The target is a DUF3081 domain-containing protein from Alteromonadales.

Target sequence: MTYVNYLELFNHVITHGTKQDSKSVFEEFSAWNEIDGYTCYLKFKDVTITLMFHSRFSFEYEQESELLAFQKAAKRAFDLIQEQRSAHTELRK

Starting binder sequence: MSIEERKRLLIELLKEAVKLGKSRELPLEGYSDDQRFAHYVVLNFVRQGKSEEIIIKLVNKLDEKELQAMIDVAREILQ

A model of the two together, with the target as the first chain:
């Protein structure tokens, strides 16, 4: 998963997720912005990725197993989104 | 354009995008990573309906490179 892939996942959660207070929730991912508007957060269980300008991103986690679970869940969610996008394109033909 | 003039321009572009509710997603083909990030930031400003006061405060925090990416995207969203 690249920086751009995480941005696309973040946007999908924000756009198509269920609104809960200041967060959006999709496939157990939650997404929100910091008060400053330029820091994007994507969380799954106890792991958070932070996305910023200049292609910067970082993970906050306590255990490597939790980070691995995040990365697997993120990859599955991203692949699901790409599959839906492809199916949508075929239906419009 | 000076940095200050570009900040004023971006403030007006964001105010107009919010006023008009311009939240369409752009085709990001050929965009830099900063332009891609700026795209989602601008959409969030519009979707959240950020006030003029908040827009001014946030724009003033941008460095020159970030500012230019935000301007490029805001112009494209308003087209």
């Amino acid at each position: 998963m690249t920086y751009v892939n995480y941005l696309e996942l973040f946007n999908h959660v924000i756009t198509h997720g269920t609104k809960q207070d200041s967060k959006s929730v999709f496939e157990e991912f939650s997404a929100w912005n910091e008060i400053d508007g330029y820091t994007c957060y994507l969380k799954f269980k106890d792991v958070t990725i932070t996305l910023m300008f200049h292609s910067r991103f970082s993970f906050e986690y306590e255990q490597e197993s939790e980070l691995l679970a995040f990365q697997k869940a993120a990859k599955r969610a991203f692949d699901l989104i790409q599959e839906q996008r492809s199916a949508h394109t075929e239906l419009r033909k | 354009m000076s940095i200050e003039e570009r900040k004023r321009l971006l403030i007006e572009l964001l105010k107009e995008a919010v006023k008009l509710g311009k939240s369409r997603e752009l085709p990001l083909e050929g965009y830099s990573d900063d332009q891609r990030f700026a795209h989602y930031v601008v959409l969030n400003f519009v979707r959240q309906g950020k006030s003029e006061e908040i827009i001014i405060k946030l724009v003033n925090k941008l460095d020159e490179k970030e500012l230019q990416a935000m301007i490029d995207v805001a112009r494209e969203i308003l087209q």

All structures and binding effects described here come from computation, and none was measured.

The first trial was L62E, in a binder loop where the leucine rested against the target's Y38. The design underperformed the starting sequence in silico. The glutamate stayed against Y38 and added a hydrogen bond to it, but that bond probably did not repay the cost of putting a charge where a nonpolar side chain had covered the ring. The starting design remained the running best.

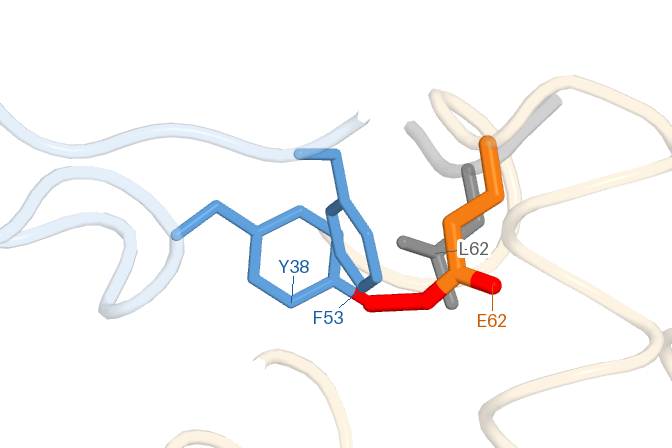
L62E is shown beside the target's Y38 and F53, with the old side chain in gray, the new one in orange and target residues in blue. Here and below, any dashes link polar atoms that lie close in one sampled model; the text counts only contacts that most of the models share.

Next came F37P, in the binder's second helix. The phenylalanine sat among the target's L7, Y38, C40, L51, M52 and F53. Predicted binding was far weaker, and the binder could no longer be placed reliably on the target. Proline lacks both the large ring and the backbone NH that a helix needs, so it may have emptied this hydrophobic pocket and distorted the helix at once.

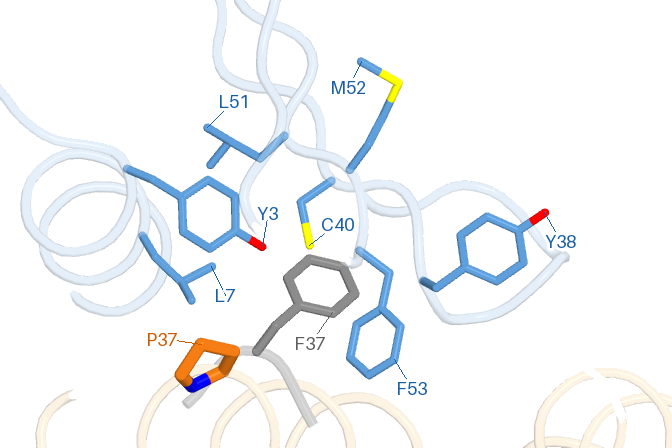
F37P is shown with the target's Y3, L7, Y38, C40, L51, M52 and F53.

In the third helix, L58F replaced a leucine that touched the target's D36 and Y38 and hydrogen-bonded to Y38 through its backbone. The design ranked about the same and was not kept. The phenylalanine lay against the target's G37 and Y38. The binder's Q48, K50 and K61 gained polar contacts along the target's N33 to D36 stretch, while its V41 and F45 left Y38 and its N44 lost a hydrogen bond to N33. These gains and losses apparently balanced.

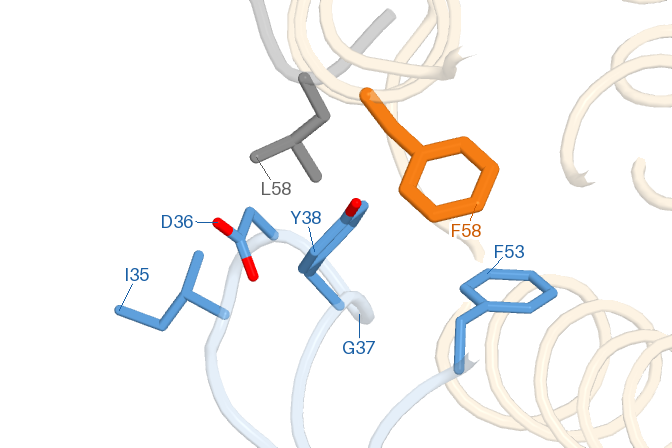
L58F is shown with the target's I35, D36, G37, Y38 and F53.

The swap K65E reversed a charge in the fourth helix, at a lysine with no lasting hold on the target. The modelled interaction got much stronger, and this design became the running best. The glutamate itself only grazed the target's H54. Elsewhere, the binder's F45 moved from the target's Y38 to D36, and K50 and I54 reached the target's I35, while V41 lost Y38 and N44 lost its bond to N33. The contacts do not readily explain so large a gain, though removing a positive charge near H54 may have helped.

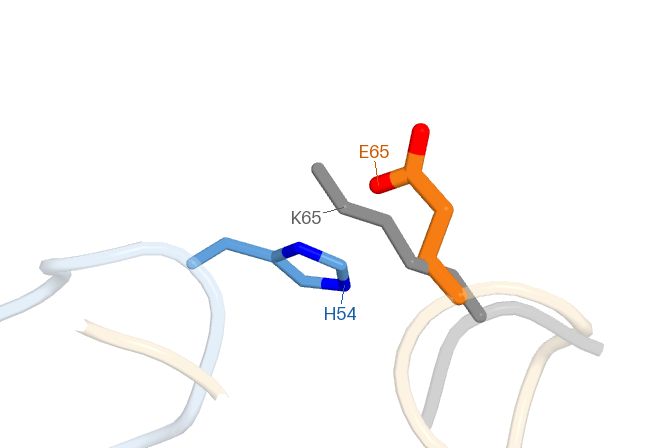
K65E is shown near the target's H54.

With E65 in place, the next trial tested L9E in the first helix, where the leucine stood clear of the target. Predicted binding was essentially unchanged, and the swap was left behind. The glutamate found no partner either, which suggests that this position had little say in recognition.

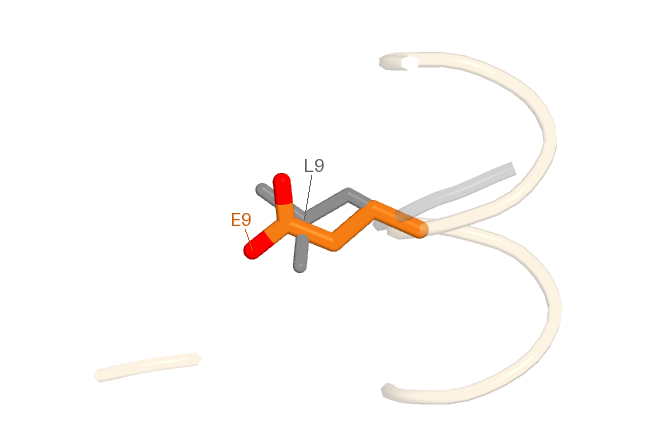
L9E is shown alone, with no target residue near enough to be drawn.

N44Y enlarged a second-helix asparagine that by then only brushed the target's F10, I14 and N33. It outperformed the running best in silico and was carried forward with E65. The tyrosine lay along the target's N33, I35 and G37 and hydrogen-bonded to the backbone of E34 and I35. The binder's E25 gained a bond to the target's T15 as R47 lost one, and I54 left the target's I35. A rigid ring tipped with a hydroxyl seems well suited to covering this loop while reaching its exposed backbone.

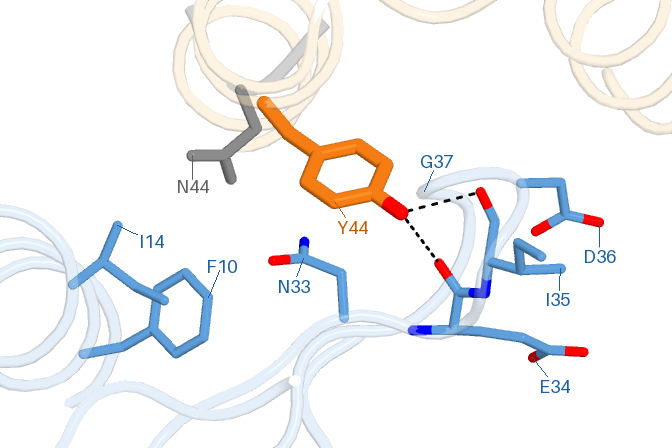
N44Y is shown with the target's F10, I14 and N33 to G37.

One helical turn along, R47E changed an arginine that made only glancing contact with the target's I14 and T15. The design ranked worse. The glutamate formed a salt bridge with the target's K19, and the binder's I54 and L58 picked up loop contacts. However, Y44 lost both its packing and its hydrogen bond at the target's I35, and E25 lost its bond to T15. An exposed ion pair was probably worth less than the contacts it displaced.

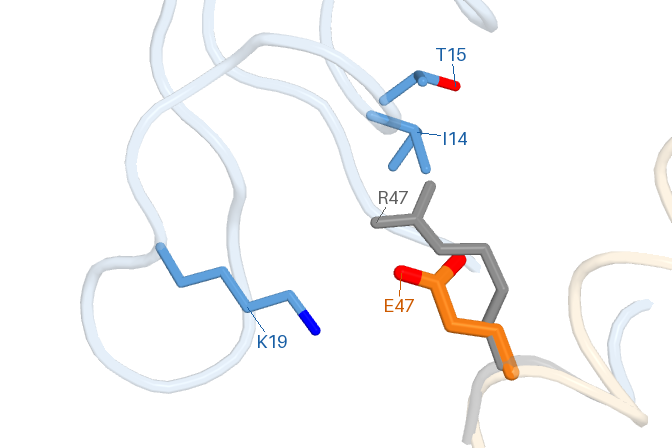
R47E is shown with the target's I14, T15 and K19.

The next trial, A38W, concerned a second-helix alanine that lay against the target's F53. The result was expected to be a much weaker binder. The tryptophan touched both Y38 and F53 of the target, and a few contacts appeared elsewhere, but the binder's F37 lost the target's L51 and Y44 lost its bonds to the loop backbone. The bulky ring likely wedged the helix out of its close fit.

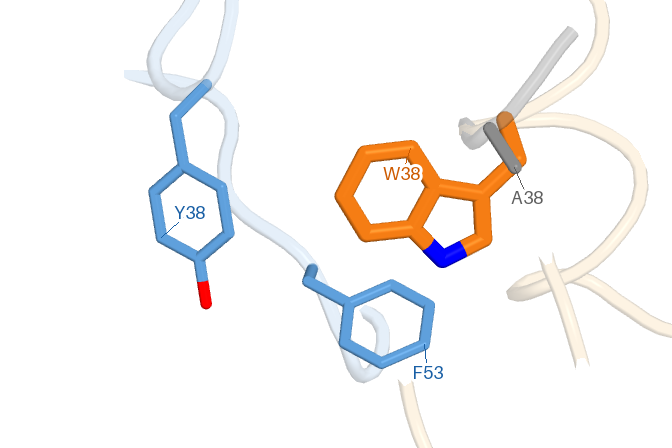
A38W is shown with the target's Y38 and F53.

I54L exchanged one isomer for another in the third helix, where the isoleucine leaned on the target's D36. The modelled interaction got far weaker. The leucine kept no regular contact with the target, and the binder's K61 also stopped packing against D36. Y44 lost its bond to the target's E34 and its packing against I35. Moving a branch by one carbon may have been enough to unsettle the surface that held this loop.

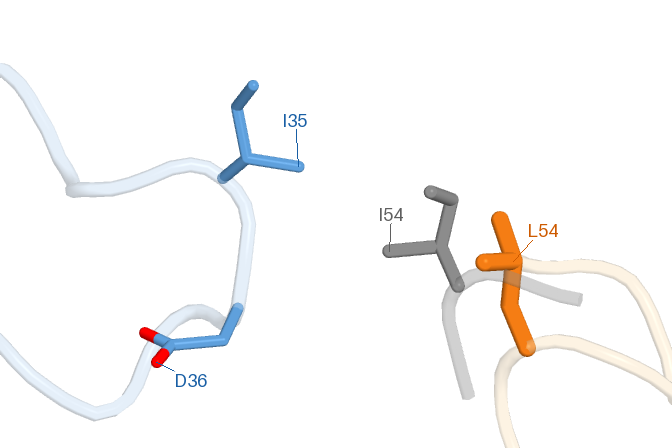
I54L is shown with the target's I35 and D36.

Y44Q then replaced the tyrosine that covered the target's N33, I35 and G37 and bonded to the backbone of E34 and I35. Predicted binding was weaker. The glutamine touched the target's I14 instead of the loop. The binder's R47 took the bond to T15 back from E25, and I54 and L58 gained loop contacts, without making up the loss. Glutamine can form hydrogen bonds, but it presumably lacked the reach and flat surface needed here.

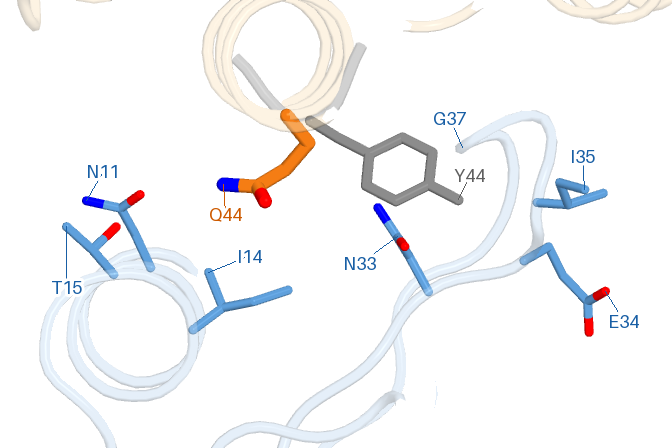
Y44Q is shown with the target's N11, I14, T15, N33, E34, I35 and G37.

F37M returned to the binder's phenylalanine nestled among the target's L7, Y38, C40, L51, M52 and F53. This variant underperformed the running best in silico. Methionine kept C40, M52 and F53 but let go of L7, Y38 and L51, and the binder's L62 slipped off F53. A flexible hydrophobic chain seemed able to fill part of the pocket, doing less harm than proline but falling short of the aromatic ring.

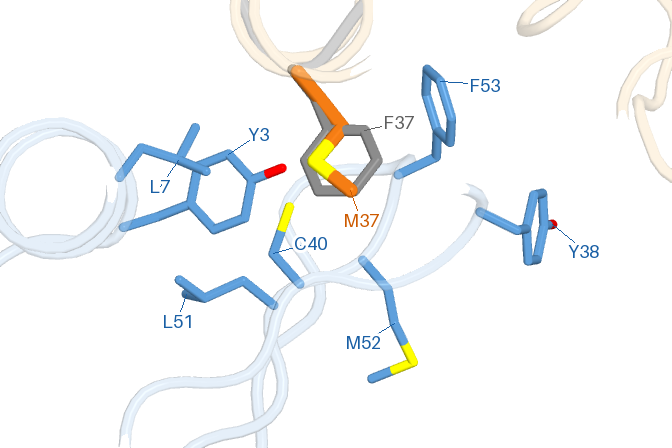
F37M is shown with the target's Y3, L7, Y38, C40, L51, M52 and F53.

The following swap was D34Y, early in the second helix. The aspartate touched the target's F53 and hydrogen-bonded to both the side chain and the backbone of H54. The design ranked far worse, and no dependable bound arrangement emerged. A short carboxylate can accept hydrogen bonds in tight quarters, whereas tyrosine probably could neither reproduce them nor fit the space.

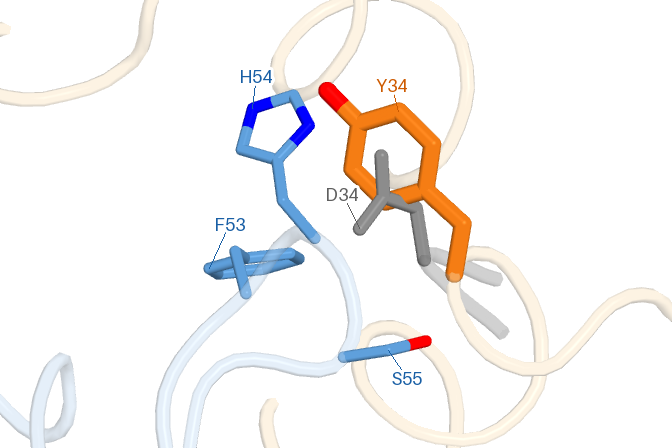
D34Y is shown with the target's F53, H54 and S55.

F45Y added a hydroxyl to a second-helix phenylalanine that rested on the target's D36. Predicted binding became much weaker. The tyrosine stayed against D36 and gained a hydrogen bond to its backbone, and the binder's V41 reached the target's G37. Yet I54 and K61 stopped packing against D36, and L62 lost the target's F53. Making room for the hydroxyl may have pushed the neighboring binder residues out of position.

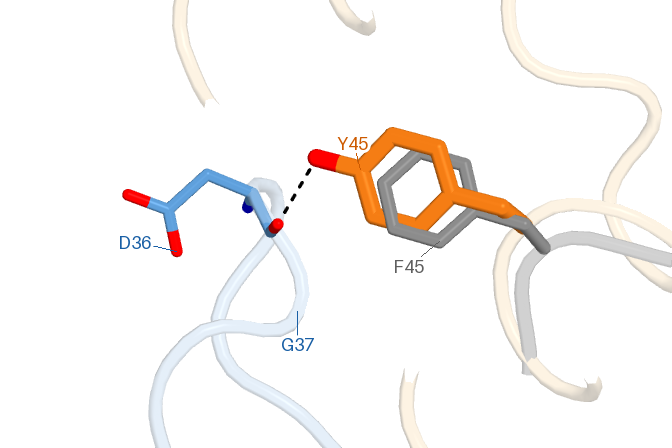
F45Y is shown with the target's D36 and G37.

L58T shortened the third-helix leucine that lay against the target's Y38. The modelled interaction weakened sharply. The threonine still touched Y38 and bonded to it through the backbone, and the binder's D34, V41 and Y44 each gained some packing. However, Y44 lost its bonds to the target's loop backbone, and E25 lost T15. Since phenylalanine had been tolerated here in the starting design, the position probably needed nonpolar bulk, and threonine is also less favorable in a helix.

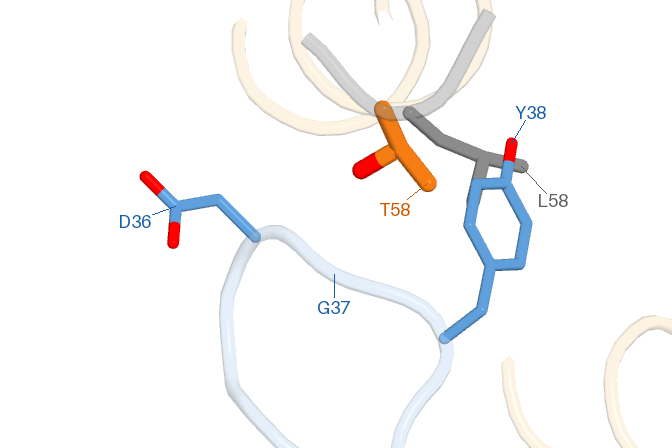
L58T is shown with the target's D36, G37 and Y38.

In the fourth helix, E66K altered a glutamate that hydrogen-bonded to the target's Y38 and H54 and lay against both, as well as F53. The design was expected to be a far weaker binder. The lysine still touched F53 and H54 but made neither hydrogen bond. Despite some new packing elsewhere, the binder's Y44 lost its backbone bonds and its contact with the target's G37. Lysine's charged tip cannot accept hydrogen bonds, which likely deprived this end of the interface of an anchor.

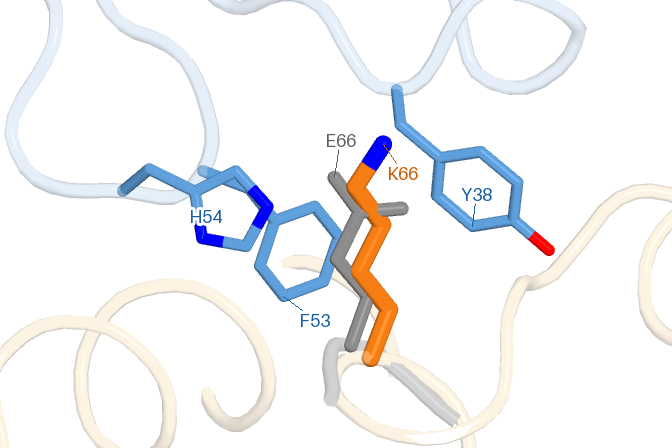
E66K is shown with the target's Y38, F53 and H54.

Y44M put a flexible, nonpolar chain in place of the binder's tyrosine, which lay along the target's N33, I35 and G37 and bonded to the loop backbone. It ranked far worse than the running best. The methionine touched the target's F10 and N33 and made no hydrogen bonds, although the binder's I54 and L58 gained loop contacts. Together with the asparagine and glutamine results, this suggested that neither polarity nor hydrophobicity alone matched tyrosine's combination of ring and hydroxyl.

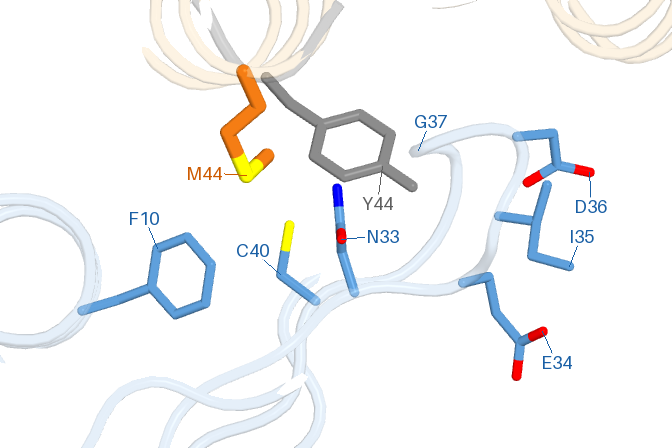
Y44M is shown with the target's F10, N33 to G37 and C40.

K57R kept the positive charge of a third-helix lysine that just skimmed the target's D36. Predicted binding held about level, and the swap was not adopted. The arginine made a similarly faint contact with the target's I35. Neither side chain engaged the loop firmly, so the choice between them probably mattered little.

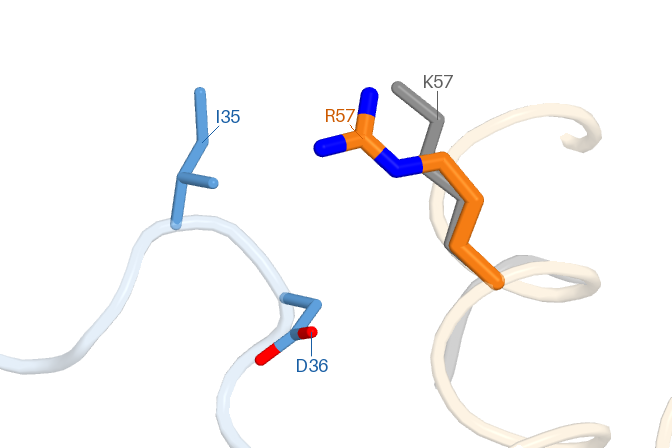
K57R is shown with the target's I35 and D36.

V41K changed a second-helix valine that lightly touched the target's G37 and F53. The design underperformed by a wide margin in silico, and its position on the target became uncertain. Although the valine made little direct contact, it sat between the binder's F37 and F45 on the binding face. A long, charged side chain there would likely be crowded and cut off from water.

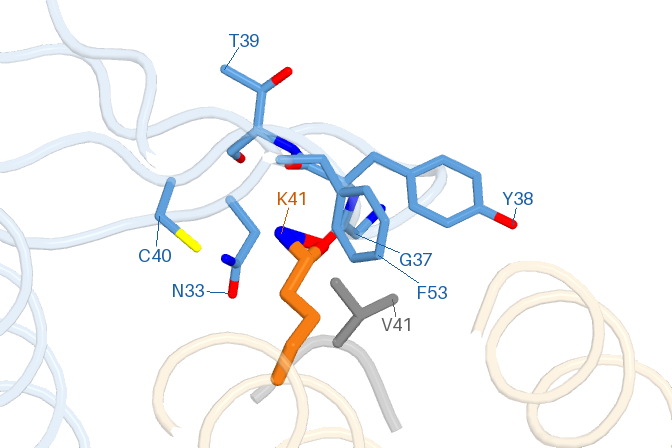
V41K is shown with the target's N33, G37, Y38, T39, C40 and F53.

The best design overall carried K65E and N44Y. It ranked far better than the start, and its interface was predicted with confidence.

Final binder sequence: MSIEERKRLLIELLKEAVKLGKSRELPLEGYSDDQRFAHYVVLYFVRQGKSEEIIIKLVNKLDEEELQAMIDVAREILQ

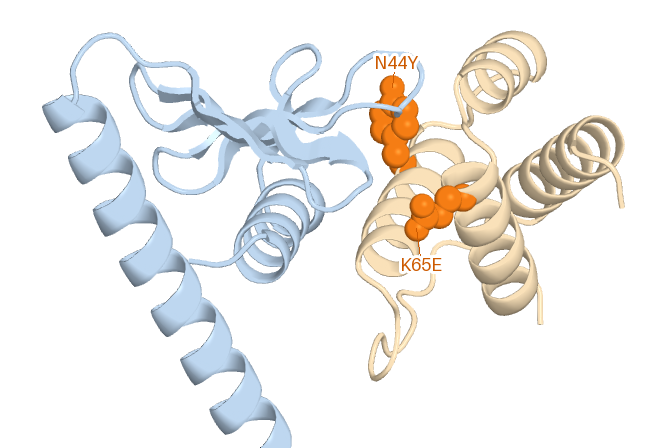
The final complex is shown with the target in pale blue, the binder in pale orange and the side chains that differ from the start as orange spheres.

For this target, the predictions favor a hydrophobic center with closely fitted polar contacts around it. The binder's F37 supplies an aromatic ring to the pocket formed by the target's L7, Y38, C40, L51, M52 and F53. Beside it, binder positions 38 and 41 did best small and nonpolar, while L58 and L62 cover the target's Y38 with larger nonpolar side chains.

Around the target's H54, the predictions favor acidic residues. The binder's D34, D63 and E66 hydrogen-bond to it, and glutamate was much preferred to lysine at position 65 despite making little contact. Along the target's N33 to G37 stretch, they favor tyrosine at binder position 44 to reach the backbone, phenylalanine at 45 and isoleucine at 54, with K61 pairing with the target's E34 and D36. The binder's E25, D33, R36, Y40 and M70 also contribute contacts, but were never varied. Positions 9 and 57 tolerated the swaps tried.

The changes to avoid, according to these models, are proline in the binding helix, bulk at binder positions 34 and 38, charge at 41 and 62, a small polar residue at 58, and positive charge at 65 and 66. A new hydrogen bond or salt bridge was no guarantee of stronger predicted binding, as L62E, R47E and F45Y showed, so each added contact should be weighed against the fit it disturbs.